User: The target is the co-chaperonin GroES from the Patescibacteria group.

Target sequence: MAKKPNIEPLGENVLIEPAKSNSKTASGIVLPDTSEEKPQEGVVIAVGMDKKIKVKAGQKVIYSKYSGNEIKIGEAEYLLVKNEDILAIVK

Starting antibody Fv, numbered sequentially along each chain: VH: QVQLVQSGAEVKKPGASVKVSCKASGYDFRYSYLHWVRQAPGQGLEWMGWIIPGADTINYAQKFQGRVTMTRDTSISTAYMELSRLRSDDTAVYYCARNVVKEGSLFGLGLAYWGQGTLVTVSS VL: DIQMTQSPSSLSASVGDRVTITCRASQSVDDDLNWYQQKPGKAPKLLIYAASNLQSGVPSRFSGSGSGTDFTLTISSLQPEDFATYYCQQDDYYPLTFGQGTKVEIK

The predicted pose of the binder on its target:
């Protein structure tokens, strides 16, 4: 039983649900199974109001975790990252 | 106009599988939860799970884990729900549904858009 | 799983009556509680989301209140088209769960 997040990002922030670490992404892209210091894949859950943000809720993205803030809700972990730390949209 | 159009009624024998389709229009099919909910005759509503079609991210209700498969074809904006090893108590109307969202969020605010339903009858 | 218990399971009422339906969650679901109306042979119709917000196109005689574990749907003046079954549903936790339904019938 997992609680849904109730977080609304402000400014240039983007709320991401990280994919669990594995040797392969859902799109078939192989990522090293090393540390959280490397680019990671996740789903955009919510975006702030800043017009610079080009990603949309529901998109799968690759992001840098360096400047993100980890948020734990129940047993689930989320990241609040700046738009500049979102590196790519997985199509 | 958000619209969800489902495949027609099916009659199946116990042990078979059924695959119900749900064609979406009027919104960006890829970037929204699409839910499956069923209702046995004269009974209440039971959530089966959701898919985010673009991300191919799925959440199955534990009760159906191992018997349900949710898929999609984004090129024709169509979602599918397949239920295997059918039993007589799987007789139900199966609905696809889309939740209301706040702009810029996936957070669910209620299932505002429903398909017309697909009756699946499982009988020997 | 969060159990959603509706009261009453059925009721009889006349056009113009004030109708109140309650829903209790087995643990707090904050304000993540939705209400639906369903008529025979039709898909459910969303009335209220997030406990108290009226869905677009729903008449203002419908209102919702409550938070945490106790929620209420009120129909201020019952109309002929309001005879239906009503369901509450929480969406704070997975799996999403519905109440057993409340059938509103003509007296």
């Amino acid at each position: 039983m997992a609680k849904k997040p109730n977080i609304e990002p402000l400014g240039e922030n983007v709320l991401i649900e990280p994919a669990k670490s594995n040797s392969k992404t859902a799109s078939g892209i192989v990522l090293p199974d090393t540390s959280e210091e490397k680019p990671q894949e996740g789903v955009v859950i919510a975006v702030g109001m800043d017009k610079k943000i080009k990603v949309k809720a529901g998109q799968k993205v690759i992001y840098s975790k360096y400047s993100g803030n980890e948020i734990k809700i129940g047993e689930a972990e989320y990241l609040l990252v700046k738009n500049e730390d979102i590196l790519a949209i997985v199509k | 106009q958000v619209q969800l159009v489902q495949s027609g009624a099916e009659v199946k024998k116990p042990g078979a599988s059924v695959k119900v389709s749900c064609k979406a229009s009027g919104y960006d099919f890829r970037y929204s939860y699409l839910h499956w909910v069923r209702q046995a005759p004269g009974q209440g509503l039971e959530w089966m799970g959701w898919i985010i079609p673009g991300a191919d991210t799925i959440n199955y209700a534990q009760k159906f884990q191992g018997r349900v498969t949710m898929t999609r074809d984004t090129s024709i904006s169509t979602a599918y729900m397949e239920l295997s090893r059918l039993r007589s108590d799987d007789t139900a109307v199966y609905y696809c549904a889309r939740n209301v969202v706040k702009e810029g969020s996936l957070f669910g605010l209620g299932l505002a858009y429903w398909g017309q339903g697909t009756l699946v009858t499982v009988s020997s | 799983d969060i159990q959603m218990t509706q009261s009453p399971s059925s009721l009889s009422a006349s056009v113009g009556d004030r109708v109140t339906i309650t829903c209790r969650a087995s643990q707090s679901v904050d304000d993540d509680l939705n209400w639906y109306q369903q008529k025979p042979g039709k898909a459910p119709k969303l009335l209220i989301y997030a406990a108290s917000n009226l869905q677009s196109g729903v008449p203002s005689r419908f209102s919702g209140s409550g938070s945490g574990t106790d929620f209420t749907l009120t129909i201020s003046s019952l109309q002929p088209e309001d005879f239906a079954t009503y369901y509450c549903q929480q969406d704070d936790y997975y799996p999403l769960t519905f109440g057993q339904g409340t059938k509103v019938e003509i007296k």

Reply: All structures and binding outcomes here are computer predictions, not measurements.

User: What's the verdict on heavy-chain Y to W at position 31?

Reply: Very unfavourable, with much weaker predicted binding. In CDR-H1, Y31 rests against target K56, G58 and Q59. With W, the antibody cannot be placed reliably, so the larger ring may not fit there.

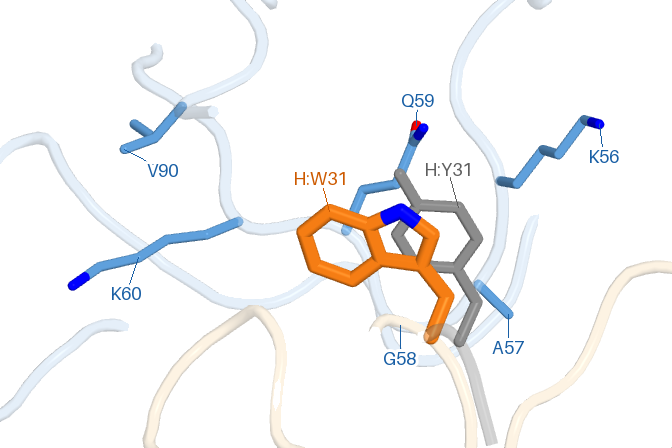
Heavy-chain Y to W at position 31 near target K56, G58 and Q59, with the old side chain gray, the new one orange and target residues blue. The close-ups each come from a single predicted structure, whose polar contacts are dashed; a bond that most other predictions lack is treated as absent in the text.

User: Is the variant with heavy-chain L to I at position 106 a stronger binder than the current lead, the starting design?

Reply: No, it is predicted to be far weaker. This CDR-H3 leucine makes a backbone hydrogen bond with target I45 and lies against I45, A57 and G58. The variant's binding mode is uncertain, but isoleucine branches closer to the backbone and might disturb that pairing.

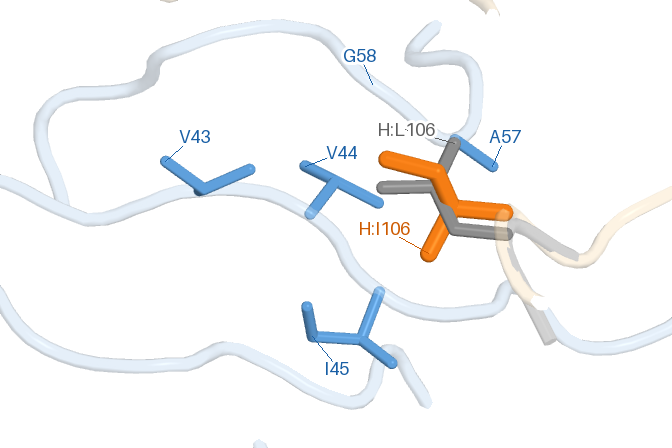
Heavy-chain L to I at position 106 near target I45, A57 and G58.

User: How does heavy-chain D to G at position 28 fare against the current lead?

Reply: It fares worse in the prediction, with no dependable placement. D28, in CDR-H1, has no lasting target contact, so contacts don't explain the loss. Glycine might loosen the loop.

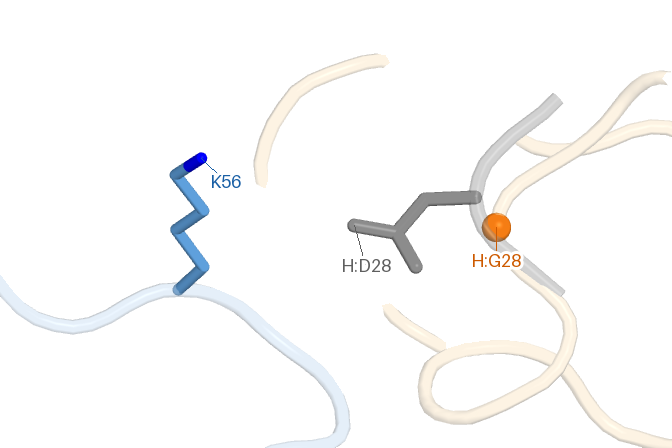
Heavy-chain D to G at position 28 near target K56.

User: What's the verdict on heavy-chain S to K at position 105?

Reply: Strongly unfavourable for predicted binding. This CDR-H3 serine only grazes target I45, A46 and A57. The variant has no trustworthy pose, and a long, charged side chain may be hard to accommodate beside those nonpolar residues.

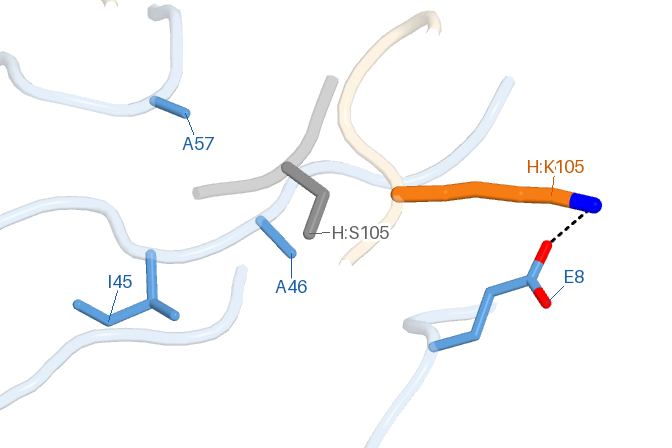
Heavy-chain S to K at position 105 near target I45, A46 and A57.

User: Does light-chain Y to I at position 94 make a stronger binder?

Reply: No, predicted binding is about equivalent, so the lead stays. This CDR-L3 position keeps its backbone hydrogen bond with target A2 but stops touching target K4. That lysine gains a salt bridge to light-chain D32 and contact with heavy-chain F107, which leaves target L15. The tyrosine ring seems dispensable.

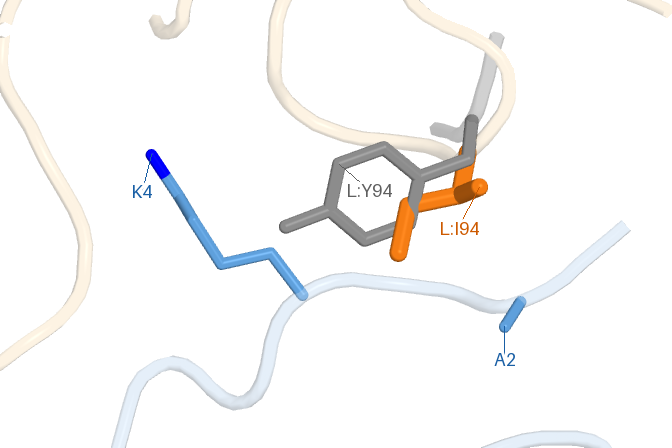
Light-chain Y to I at position 94 near target A2 and K4.

User: How does a variant fare with heavy-chain L to Y at position 106, heavy-chain F to L at position 107 and light-chain D to R at position 91?

Reply: Far worse, by prediction, and its pose is unresolved. In the lead, heavy-chain L106 and F107 cover the patch around target I45, while light-chain D91 hydrogen bonds to target K4. Arginine could repel that lysine, but no single mutation can be blamed.

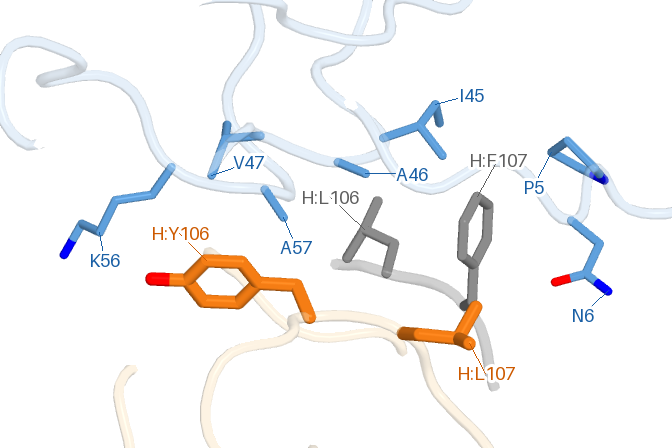
Heavy-chain L to Y at position 106 and F to L at position 107, laid onto the earlier pose near target P5, N6, I45 and A57.

User: What's the verdict on light-chain Y to D at position 93?

Reply: Unfavourable, with a large drop in predicted binding. Y93, in CDR-L3, lies against target M1 and K3. No reliable complex emerges with aspartate, which probably lacks the broad surface needed to support those long side chains.

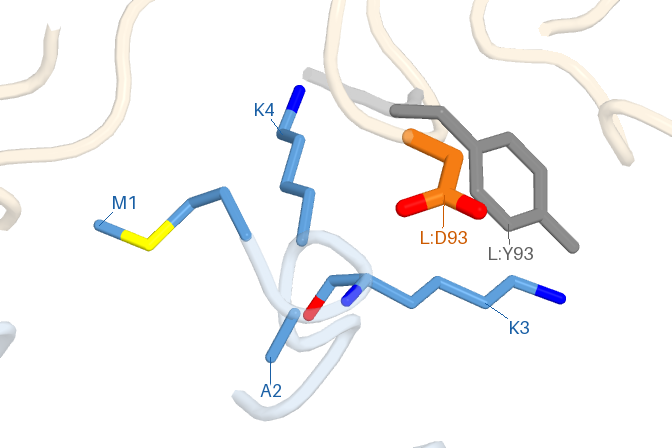
Light-chain Y to D at position 93 near target M1 and K3.

User: Is binding stronger with heavy-chain Y to F at position 31, A to F at position 55 and S to N at position 105, plus light-chain Y to H at position 94?

Reply: No, it is predicted to be much weaker, with no clear placement. In the lead, heavy-chain A55 in CDR-H2 touches target K60 and hydrogen bonds to it through the backbone. A ring might crowd that spot, but the other mutations also alter residues at the interface, so the cause is open.

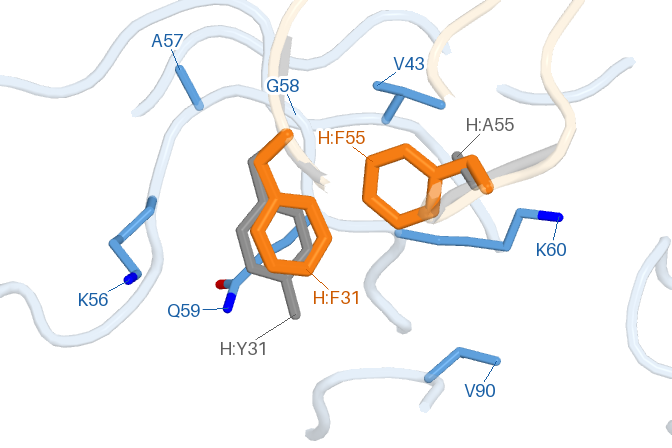
Heavy-chain A to F at position 55 and Y to F at position 31, laid onto the earlier pose near target G58, Q59 and K60.

User: How about heavy-chain Y to H at position 31, A to Y at position 55 and F to M at position 107?

Reply: This variant is expected to fare far worse, and its pose is uncertain. It alters the residues facing target Q59, K60 and I45 together. As before, a ring at heavy-chain 55 accompanies the loss of Y31, so their effects can't be separated.

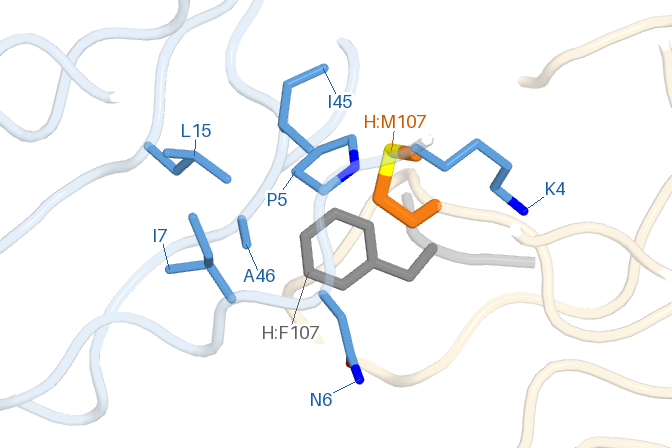
Heavy-chain F to M at position 107 near target P5, I7, L15 and I45.

User: What's the verdict on heavy-chain F to I at position 107?

Reply: Favourable: predicted binding improves, and this becomes the current lead. F107 touches target P5, N6, I7, L15, I45 and A46, whereas isoleucine touches K4 and I45. Target K4 leaves light-chain Y94 and gains a backbone hydrogen bond from heavy-chain G108 and a salt bridge to light-chain D32, which also hydrogen bonds to target N6.

The compact, branched side chain may let the target's N-terminal segment settle into these polar contacts. L and M were only tried alongside other mutations, so their own effects are unknown.

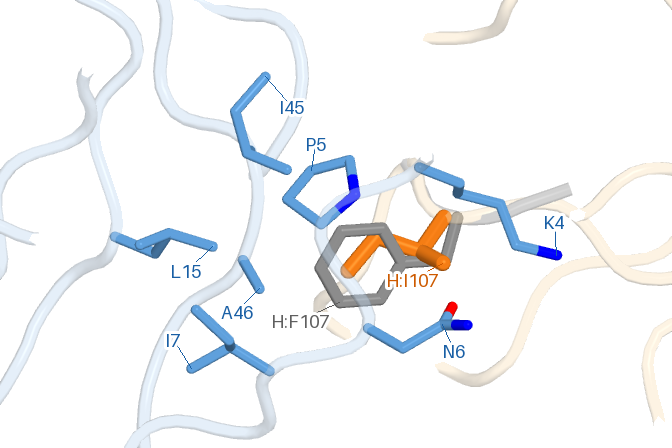
Heavy-chain F to I at position 107 near target K4, P5, N6 and I45.

User: Is heavy-chain T to W at position 57 stronger than this lead?

Reply: Yes, it is predicted to be stronger, and it is carried forward. In CDR-H2, threonine reaches only target V43. Tryptophan spreads over target P18, A19, G42, V43 and K60 and hydrogen bonds to E17, while heavy-chain I52 also gains contact with V43. The broad ring probably buries surface that threonine leaves exposed.

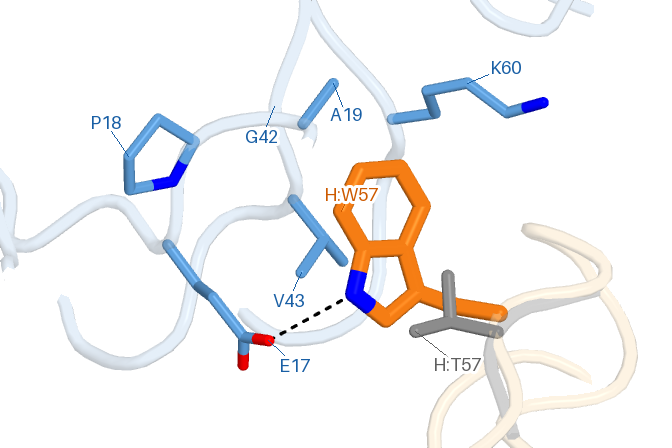
Heavy-chain T to W at position 57 near target E17, P18, A19, G42, V43 and K60.

User: How does heavy-chain S to D at position 105 fare?

Reply: Far worse, in the prediction. Both residues just brush target I45, A46 and A57, so contacts don't explain it. Aspartate may pay for shedding water without finding a partner for its charge.

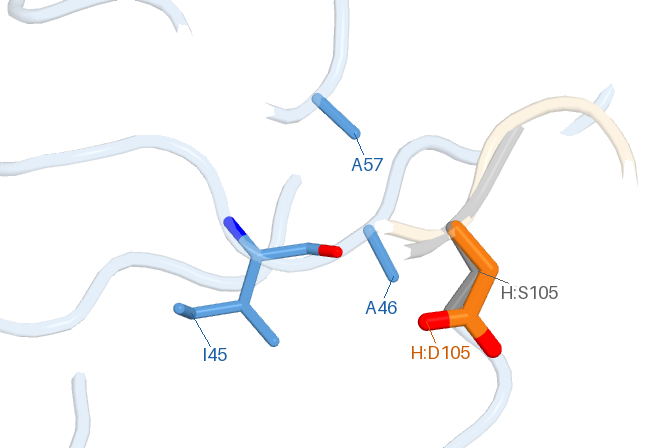
Heavy-chain S to D at position 105 near target I45, A46 and A57.

User: What's the verdict on heavy-chain I to L at position 52, I to T at position 58 and G to N at position 104?

Reply: Favourable: modelled binding improves, and all three enter the lead. N104 keeps glycine's backbone hydrogen bond with target V47 and adds packing against it. L52 still touches target V43 and G58, and heavy-chain 58 stays out of contact. Heavy-chain A55 loses its hydrogen bond to target K60, and W57 loses its E17 hydrogen bond and K60 contact. The added packing may help, but no mutation is tested alone.

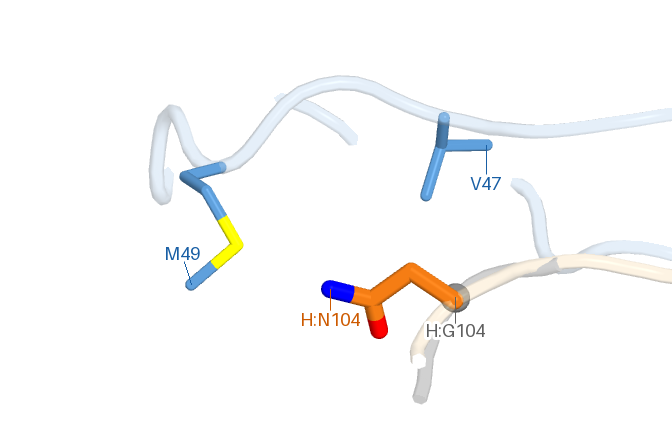
Heavy-chain G to N at position 104 near target V47 and M49.

User: Is the variant with heavy-chain D to F at position 56, N to S at position 99 and G to E at position 108, plus light-chain L to Q at position 96, a stronger binder?

Reply: Yes, stronger by prediction, and it takes over as lead. Of the mutated residues, only heavy-chain 108 contacts the target, keeping its backbone hydrogen bond to K4. Heavy-chain A55 regains its bond to target K60, S105 settles against target A46 and I107 reaches target N6, while L106 and I107 stop packing against target I45. The benefit may come indirectly from loop shape, and it belongs to the set.

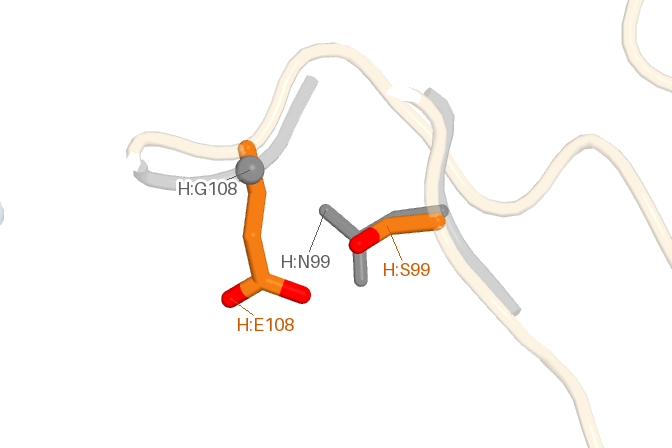
Heavy-chain G to E at position 108 and N to S at position 99, with no target residue close enough to be drawn.

User: How does heavy-chain R to T at position 30, with L to M at position 52 and W to S at position 57, compare?

Reply: It is predicted to fare far worse. Serine gives up all of tryptophan's contacts, with target E17, P18, A19, G42 and V43. M52 keeps target G58 but loses V43, and heavy-chain 30 remains out of contact. Elsewhere, heavy-chain D28 gains a salt bridge to target K56, L106 regains target I45, and I107 trades target N6 for P5. Losing the ring is the likeliest cause, given its earlier benefit, though it isn't isolated here.

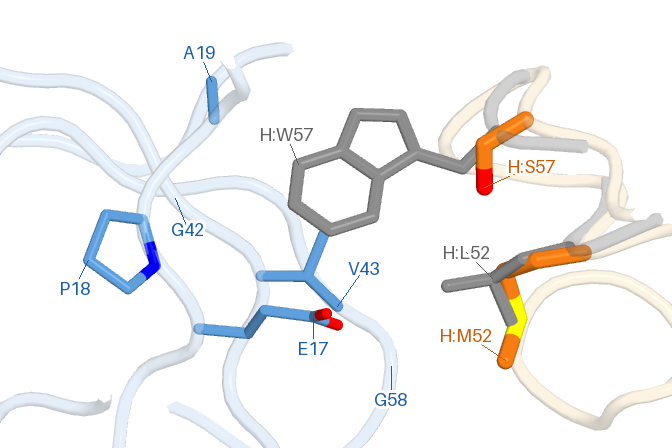
Heavy-chain W to S at position 57 and L to M at position 52 near target E17, P18, A19, V43 and G58.

User: What's the verdict on heavy-chain S to Y at position 105?

Reply: Very unfavourable, with much weaker predicted binding. Tyrosine keeps the contact with target A46 and reaches target E8, adding a hydrogen bond. Heavy-chain L106 gains target I45 and light-chain Y94 packs against target A2, but target N6 loses both heavy-chain I107 and light-chain D32. Together with the K and D variants, this suggests the site needs a small, uncharged residue.

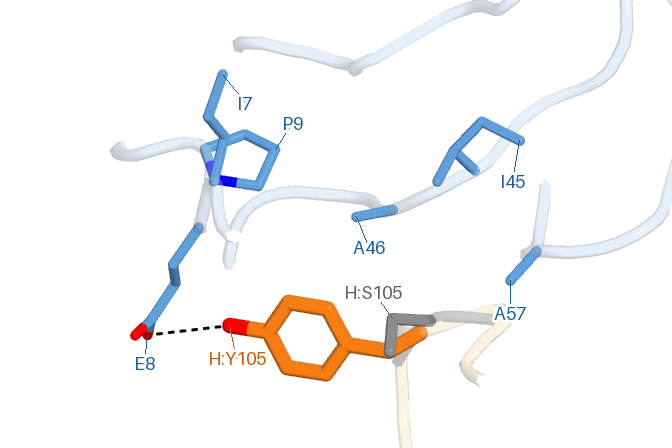
Heavy-chain S to Y at position 105 near target E8, I45 and A46.

User: Is heavy-chain K to R at position 102 stronger than the current lead?

Reply: No, predicted binding is about the same, so the lysine stays. In CDR-H3, it only skims target N6, whereas arginine hydrogen bonds to it. That bond may merely replace one with water.

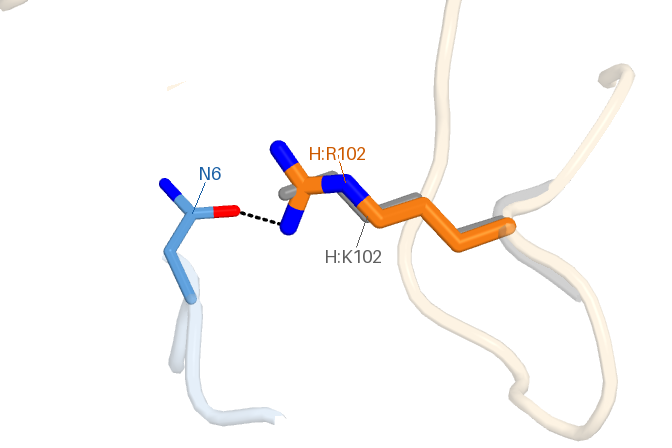
Heavy-chain K to R at position 102 near target N6.

User: Which design is best overall?

Reply: The current lead, which has a confidently modelled interface and is predicted to bind far better than the start. Its heavy chain gains L52, F56, W57, T58, S99, N104, I107 and E108, and its light chain gains Q96.

Final sequence: VH: QVQLVQSGAEVKKPGASVKVSCKASGYDFRYSYLHWVRQAPGQGLEWMGWILPGAFWTNYAQKFQGRVTMTRDTSISTAYMELSRLRSDDTAVYYCARSVVKENSLIELGLAYWGQGTLVTVSS VL: DIQMTQSPSSLSASVGDRVTITCRASQSVDDDLNWYQQKPGKAPKLLIYAASNLQSGVPSRFSGSGSGTDFTLTISSLQPEDFATYYCQQDDYYPQTFGQGTKVEIK

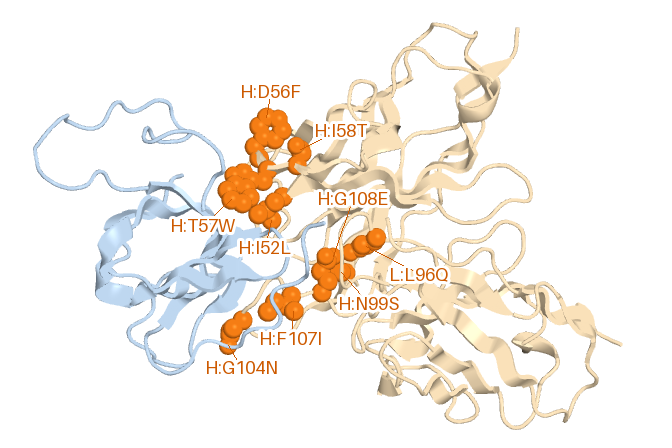
The final complex, with the target pale blue, the binder pale orange and side chains that differ from the start as orange spheres.

User: What does this target want from a binder?

Reply: The predictions favour a broad aromatic ring at heavy-chain 57, over target E17 to A19, G42 and V43, with heavy-chain L52 and Y31 beside target G58. Heavy-chain 104 and 106 pair through their backbones with target V47 and I45. Around those bonds, the favoured residues are a small serine at 105, leucine at 106 and a compact isoleucine at 107.

For the target's N-terminus, the best model uses acidic light-chain D30, D32, D91 and D92 against target K3 and K4, and aromatic light-chain Y93 against target M1 and K3. Light-chain 94 bonds through its backbone and tolerates isoleucine.

The predictions argue against bulk or charge at heavy-chain 105, tryptophan at 31, isoleucine at 106, glycine at 28 and aspartate at light-chain 93. Rings at heavy-chain 55 and serine at 57 are also suspect, though they appear only in combinations.